Target, antibiotic biosynthesis monooxygenase from Pseudomonadota: MSEQTARMSFISRMTVKSEKEAEFIRLAKALTEKVHAHEPDTLIYQFYRLREPHRFAVVESFTSEQAEHEHQNTEHFKALAPGLVDCLDGPYVREYLDPLEP

Starting nanobody, numbered sequentially along the chain: EVQLVESGGGLVQAGDSLRLSCTASGRTISDYVVAWFRQAPGKEREFVSVIALFLNFTDYADSVRGRFSISADSAKNTVYLQMNSLKPEDTAVYYCAVSLEFDKKTIYRPEAYDHWGQGTQVTVSS

The two are predicted to dock like this:
């Protein structure tokens, strides 16, 4: 059996235009459904509402860096990501997460 | 920690093509907003093109739209700028720059970018 390479995990935080929040949520749910249905190497893919108004996060975890690249190349990501980007208002910031070791 | 090296510049004639490369080390370039800027003598750096693979986003300055194309090869950790139908007005030092932050209000300005390559000269003679 192949040795699994290092996991890649991160949280991305964003602000959405107030008038586009419903559309952002619709697209985020649609993308999440496609990811869960079609990407076995995507271990975590979850959007969250943050407590500040119009602020959201997505937590993503992949089995490898290559798995993240494959996620970016999927038809559903290419189809849905542009609409999500169009909803953004302000910074989209990614922070990498490394697991704690015993 | 990310370091950027541009290459592919040179002297060409109007109408020629060149492809610039921006190769990253230290970090995966697909995690960044990657932009090309250019600076002609006596002028400020101006925006040329931007790509953010993690958002499937690209954009171009109006002066290059339709002539220049930005792309990436994640396996080589490299972003490319294909420059077709070059004009003398395209003569400049071309810089690649990266940021971890994407903001449509700011990505067109040099101040949004944290790390810069050393630049590569493109000279287009008439």
């Amino acid at each position: 059996m192949s040795e699994q390479t290092a996991r890649m995990s991160f949280i991305s935080r964003m602000t959405v235009k107030s008038e586009k929040e419903a559309e952002f949520i619709r697209l985020a749910k649609a993308l999440t459904e496609k990811v869960h249905a079609h990407e076995p190497d995507t271990l975590i893919y979850q959007f969250y509402r943050l407590r500040e108004p119009h602020r959201f996060a997505v937590v993503e975890s992949f089995t490898s860096e290559q798995a993240e690249h494959e996620h970016q190349n999927t038809e559903h990501f290419k189809a849905l990501a542009p609409g999500l980007v169009d909803c953004l208002d302000g910074p989209y910031v990614r922070e990498y997460l490394d697991p704690l070791e015993p | 920690e990310v370091q950027l090296v541009e290459s592919g510049g040179g002297l060409v004639q109007a109408g020629d093509s060149l492809r610039l490369s921006c190769t990253a080390s230290g970090r995966t370039i697909s995690d960044y907003v990657v932009a090309w800027f250019r600076q002609a003598p006596g002028k400020e750096r101006e925006f040329v093109s931007v790509i953010a693979l993690f958002l499937n986003f690209t954009d171009y300055a109006d002066s290059v739209r339709g002539r220049f194309s930005i792309s990436a090869d994640s396996a080589k950790n490299t972003v490319y700028l294909q420059m077709n139908s070059l004009k003398p007005e395209d003569t400049a030092v071309y810089y690649c720059a990266v940021s971890l932050e994407f903001d449509k209000k700011t990505i067109y300005r040099p101040e949004a970018y944290d790390h810069w390559g050393q630049g590569t000269q493109v000279t287009v003679s008439s």

All structures and binding effects here are computed rather than measured, so they may be mistaken.

## Mutant 1

L53A and F54Y in CDR2, with S99T in CDR3, have a strongly negative predicted effect. In the starting design, F54 lies against target Y92 and R94, while L53 and S99 make little or no contact. The mutant cannot be placed reliably, leaving the cause unclear.

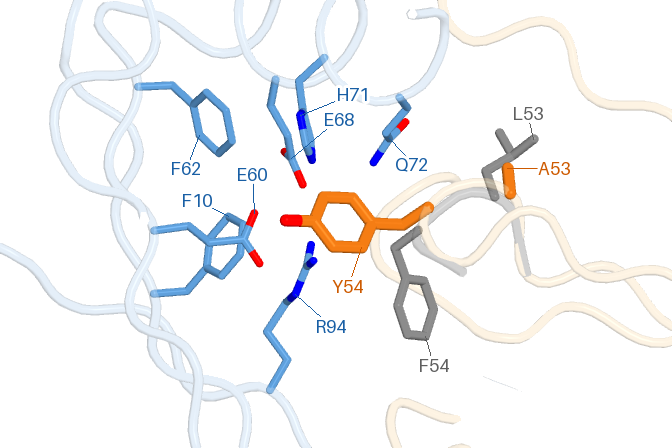
F54Y and L53A overlaid on the earlier pose near target E68, Q72 and R94, with old side chains gray, new ones orange and target residues blue. Dashes in these pictures mark polar contacts in a single prediction; only those that persist from model to model count as bonds in the text.

## Mutant 2

T28Q and S30Y in CDR1, with E101Y in CDR3, are predicted to impair binding. Q28 loses the hydrogen bond to target E65, and Y30 bonds to that residue's backbone instead of target H69. Y101 keeps contact with target V93 but leaves P91.

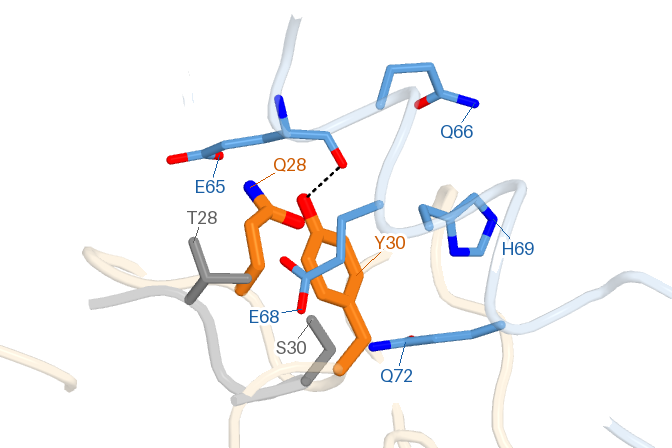
S30Y and T28Q near target E65, E68 and H69.

## Mutant 3

F57V in CDR2, with D103V and K105Y in CDR3, is predicted to destabilize the complex severely. Originally, F57 rests on target V85 and D103 on the target's G90–P91 loop. No dependable pose emerges to show what replaces these contacts.

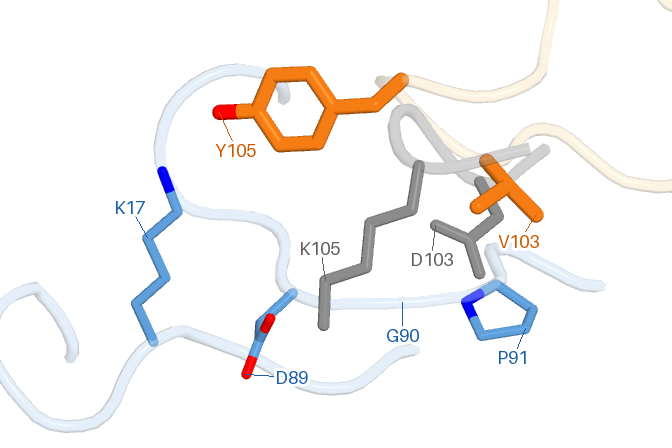
D103V and K105Y beside target D89, G90 and P91.

## Mutant 4

For L53W, F54D and D103L, the predicted effect is strongly negative. Aspartate puts a charge where the binder's F54 ring met target Y92 and R94, which may sacrifice useful packing, but the mutant's pose is too uncertain to tell.

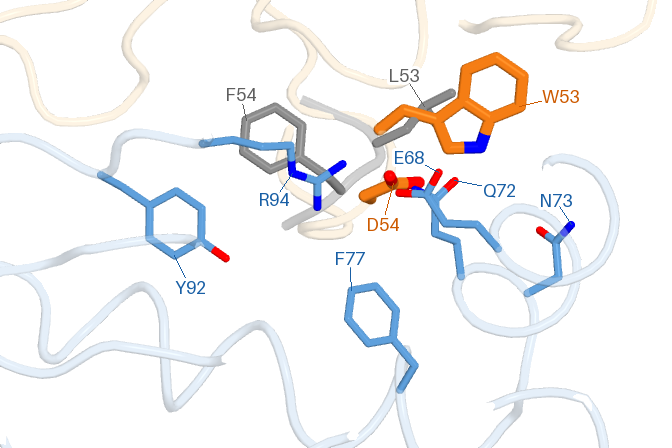
F54D and L53W overlaid on the earlier pose near target F77, Y92 and R94.

## Mutant 5

T28S, N56F and L100R, one in each CDR, are predicted to improve binding greatly. N56 donated a hydrogen bond to the backbone of target K78, whereas F56 lies against target F77, K78 and P82. Covering this largely nonpolar helical patch plausibly helps, though no mutation is tested alone. S28 hydrogen-bonds to target H69 as well as E65, and R100 only grazes target Y92. This mutant replaces the start as the working design.

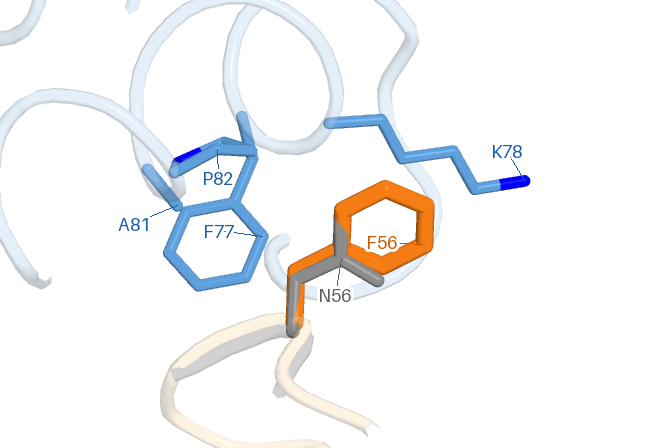
N56F beside target F77, K78, A81 and P82.

## Mutant 6

D31S, L53A and F54Y are predicted to destabilize the complex. Binder position 31 gives up a salt bridge to target R94 and a hydrogen bond to Y96, meeting K78 instead. Position 54 moves from target Y92 to F77, A81 and P82, suggesting that the binder sits differently.

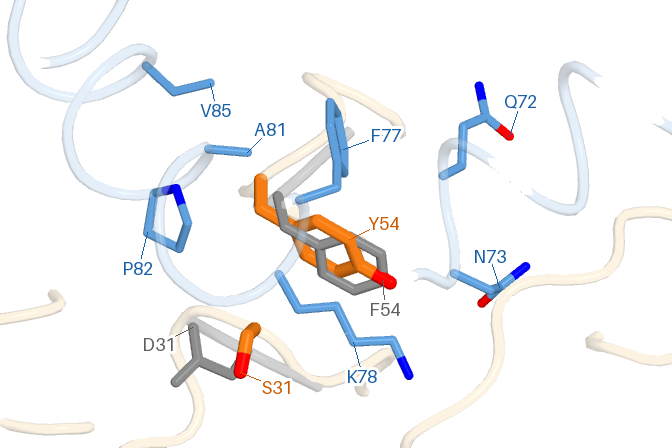
F54Y and D31S near target F77, K78 and P82, with the old binder overlaid on the new pose.

## Mutant 7

S28T, L53I and F56G are predicted to impair binding sharply. Glycine removes the ring covering target F77, K78 and P82, and T28 lacks serine's hydrogen bonds to target E65 and H69. Closer contact between I53 and target Q72 apparently cannot compensate.

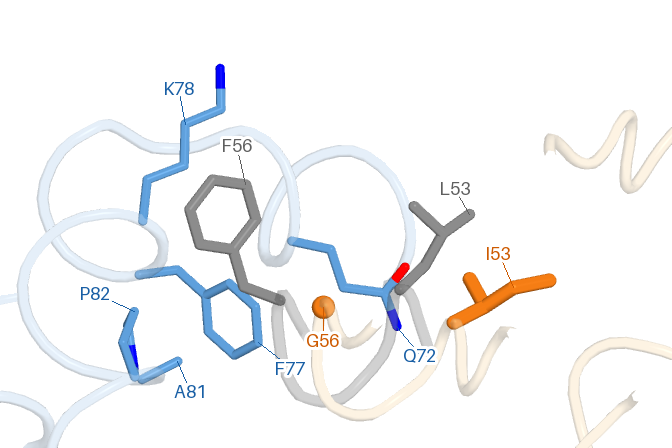
F56G and L53I near target Q72, F77, K78 and P82.

## Mutant 8

The predicted effect of S28K, D31G and E101M is positive. K28 trades serine's hydrogen bonds for a salt bridge with target E65. G31 loses aspartate's bonds to target R94 and Y96, but probably relieves repulsion from target E65 and E68. M101 lays a nonpolar chain across target P91 as well as V93, and binder S30 switches its hydrogen bond from target H69 to E68. All three mutations join the working design.

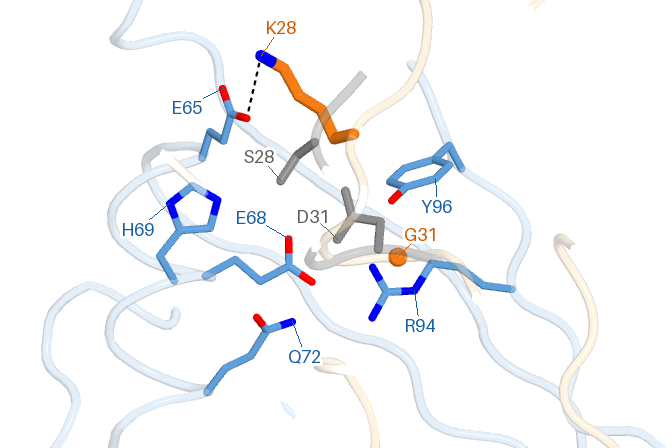
D31G and S28K near target E65, E68, R94 and Y96.

## Mutant 9

Y32W, L55I and F56N are predicted to destabilize the complex greatly. Neither residue at CDR1 position 32 makes steady contact, and I55 still meets target V85 and Y92. The clearest loss is at binder position 56, where asparagine keeps target F77 but uncovers K78 and P82.

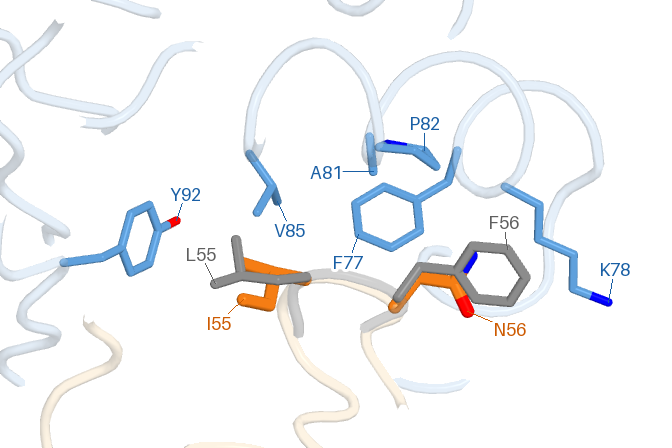
L55I and F56N beside target F77, P82, V85 and Y92.

## Mutant 10

K28N, F54L and F102I have a large negative predicted effect. They remove the charge paired with target E65 and two rings touching target Y92, with CDR3's F102 also covering V85 and L88. Without a trustworthy pose, the new contacts are unknown.

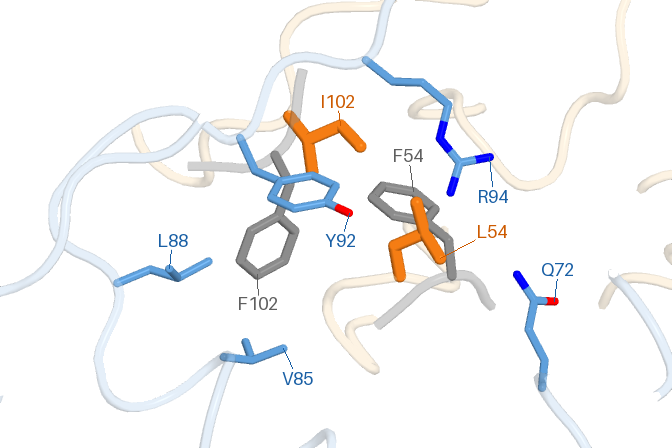
F102I and F54L near target V85, L88 and Y92.

## Mutant 11

L53F, L55R and F56L are predicted to impair binding severely. CDR2 rearranges: F53 takes up target V85, L88 and Y92, while binder F54 moves to target Q72. L56 stays on the helical patch, but R55 leaves leucine's nonpolar site and hydrogen-bonds to target N73, near the potentially repulsive charge of target K78.

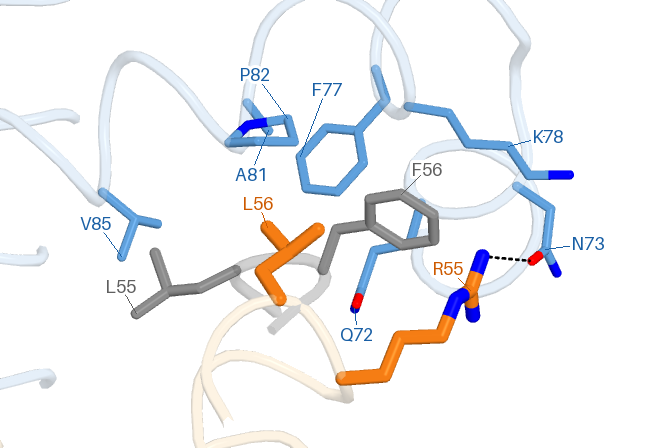
F56L and L55R near target N73, F77, K78 and V85.

## Mutant 12

With G31N, L53H and D103E, the predicted effect is strongly negative. N31 gains a hydrogen bond to target Y96, H53 makes only light contact, and E103 stays on target G90 and P91. Binder S30, however, loses its hydrogen bonds to target E68 and Q72, a possible indirect cost.

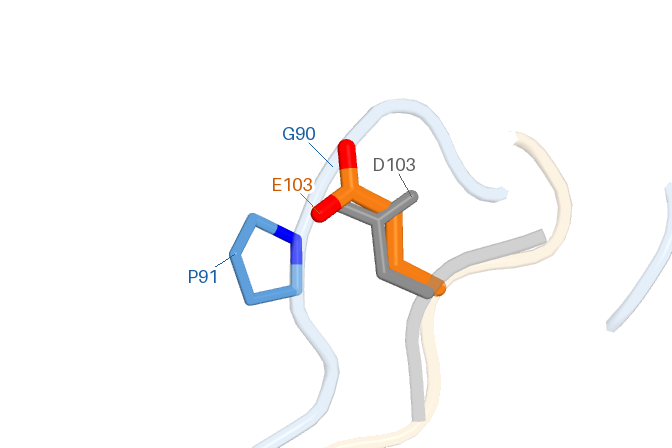
D103E beside target G90 and P91.

## Mutant 13

S30R, G31A and F102L are predicted to destabilize the complex greatly. R30 exchanges hydrogen bonds with target E68 and Q72 for a salt bridge with E65, and A31 meets target Y96. L102 keeps the backbone hydrogen bond to target Y92 but loses the packing against V85, L88 and Y92, suggesting that leucine fills this site poorly.

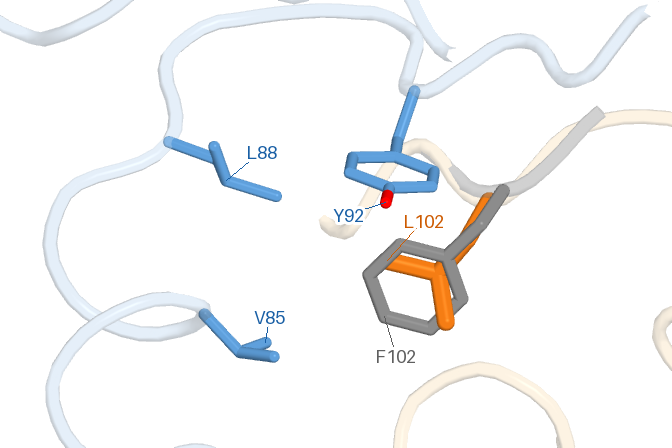
F102L beside target V85, L88 and Y92.

## Mutant 14

K28R, S30Y and M101S are predicted to impair binding sharply. R28 preserves the salt bridge to target E65. Bulky Y30 reaches target M8 and E65 but forfeits serine's hydrogen bonds to E68 and Q72. Small, polar S101 loses methionine's packing against target P91 and V93.

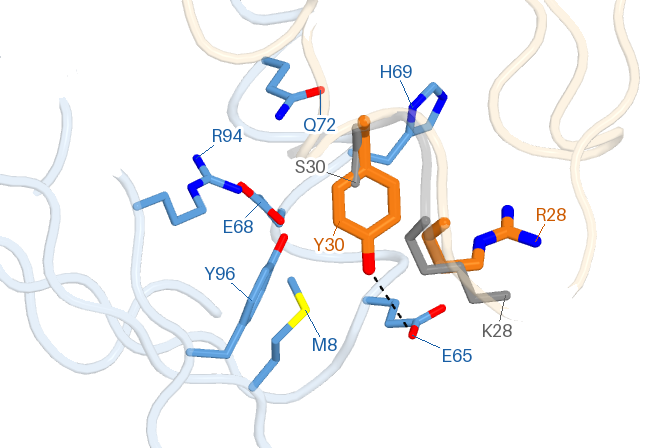
S30Y and K28R near target M8, E65, E68 and Q72.

## Mutant 15

The predicted effect of S30G, L55Y and F102L is strongly negative. The mutations remove a hydrogen-bonding hydroxyl and reshape two side chains that meet target V85 and Y92. A poorer fit there is plausible, but no reliable pose is available to check it.

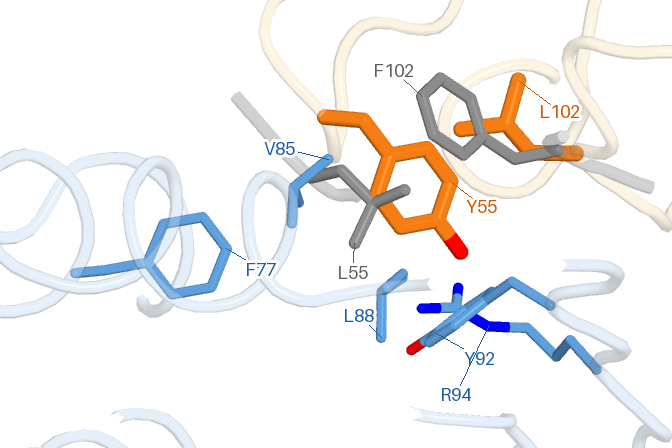
F102L and L55Y near target V85, L88 and Y92.

## Mutant 16

G31D, L53I and M101I are predicted to impair binding. Both isoleucines keep their predecessors' contacts. D31 regains its hydrogen bond to target Y96 but again sits near acidic E68, and binder S30 loses its bonds to target E68 and Q72. This fits the idea that negative charge is costly here.

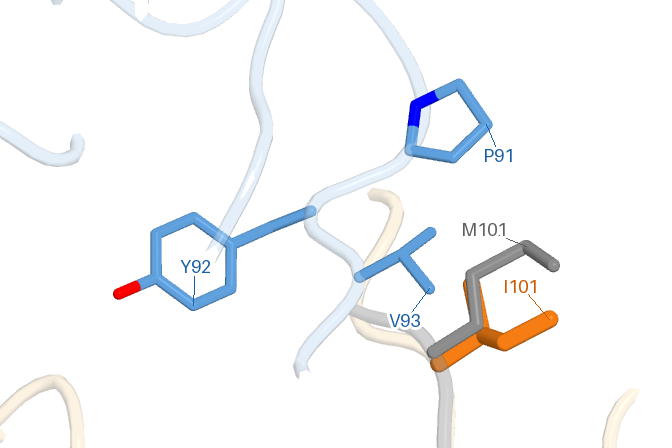
M101I beside target P91, Y92 and V93.

## Mutant 17

K28R, R100W and K105H have a negative predicted effect. R28 still pairs with target E65, and W100 loses only glancing contacts. H105, probably mostly neutral, lacks lysine's salt bridge to target D89, which may explain the decline.

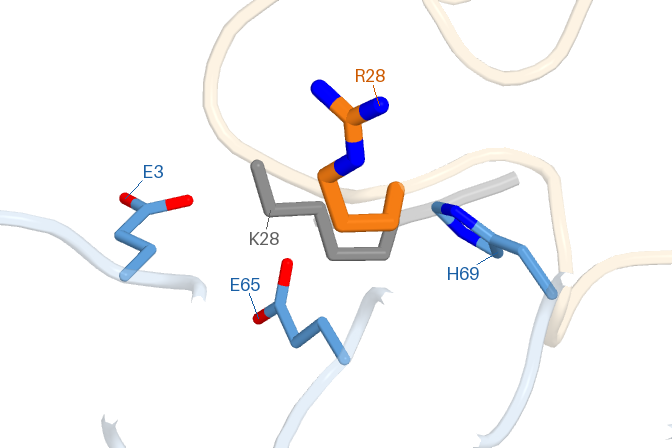
K28R near target E3, E65 and H69.

## Mutant 18

Y32N, F54W and L55I are predicted to destabilize the complex severely. N32 makes no steady contact, W54 touches target R94 as well as Y92, and I55 retains target V85 and Y92. Binder S30 loses its bond to target E68, while binder K104 gains a salt bridge to target D86. These changes do not readily explain so large a drop.

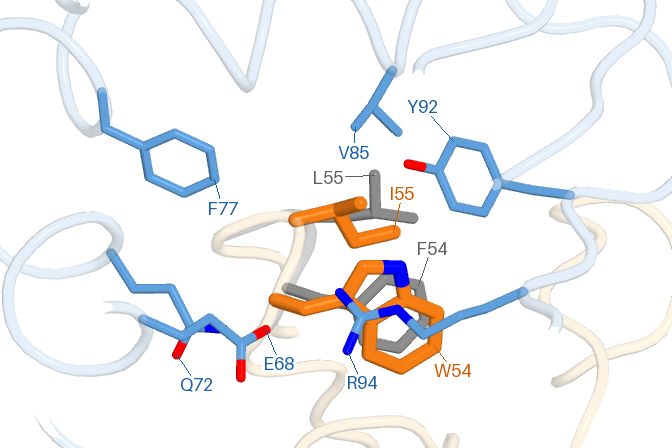
F54W and L55I near target V85, Y92 and R94.

## Mutant 19

K28T, L53A and F56G are predicted to impair binding. T28 touches target E65 without a salt bridge, A53 remains peripheral, and G56 leaves target F77, K78 and P82 largely uncovered. Binder S30 also loses its backbone hydrogen bond to target Q72.

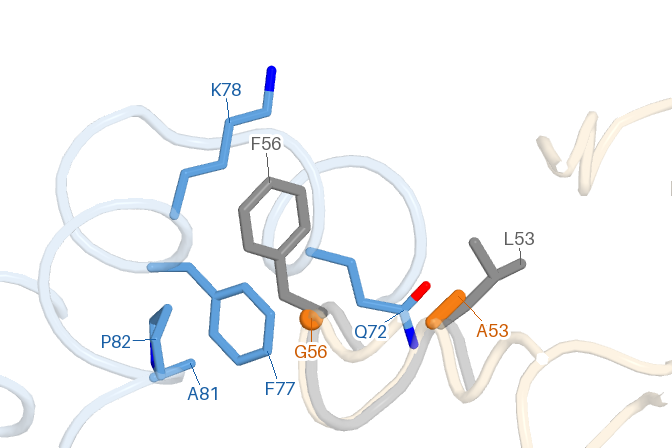
F56G and L53A near target Q72, F77, K78 and P82.

## Final design

Mutant 8 is the best design and is predicted to bind far better than the start, from which it differs by T28K, D31G, N56F, L100R and E101M.

Final sequence: EVQLVESGGGLVQAGDSLRLSCTASGRKISGYVVAWFRQAPGKEREFVSVIALFLFFTDYADSVRGRFSISADSAKNTVYLQMNSLKPEDTAVYYCAVSRMFDKKTIYRPEAYDHWGQGTQVTVSS

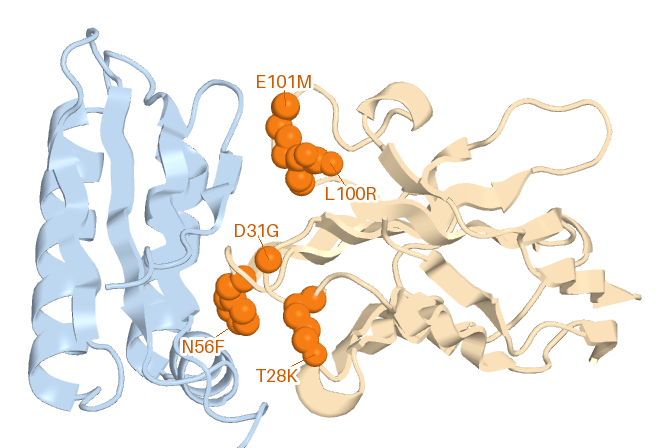
The final complex, with the target pale blue, the binder pale orange and side chains that differ from the start as orange spheres.

## What the target wants

Since mutations always come in threes, preferences at single positions are inferences. The predictions favor a nonpolar core, with binder F54, L55 and F102 around target Y92, and F102 also reaching V85 and L88 and pairing with the Y92 backbone. Beside this core, they favor phenylalanine at binder position 56 over target F77, K78 and P82, and methionine at 101 over target P91 and V93.

At the polar edges, they favor positive charges at binder positions 28 and 105, facing target E65 and D89, a small hydrogen-bonding serine at 30, and glycine at 31. They argue against an acid near target E65 and E68, bulk at binder position 30, charges at 54 or 55, and shrinking the rings at 56 or 102. Even conservative swaps in the core appear only in mutants predicted to bind less well.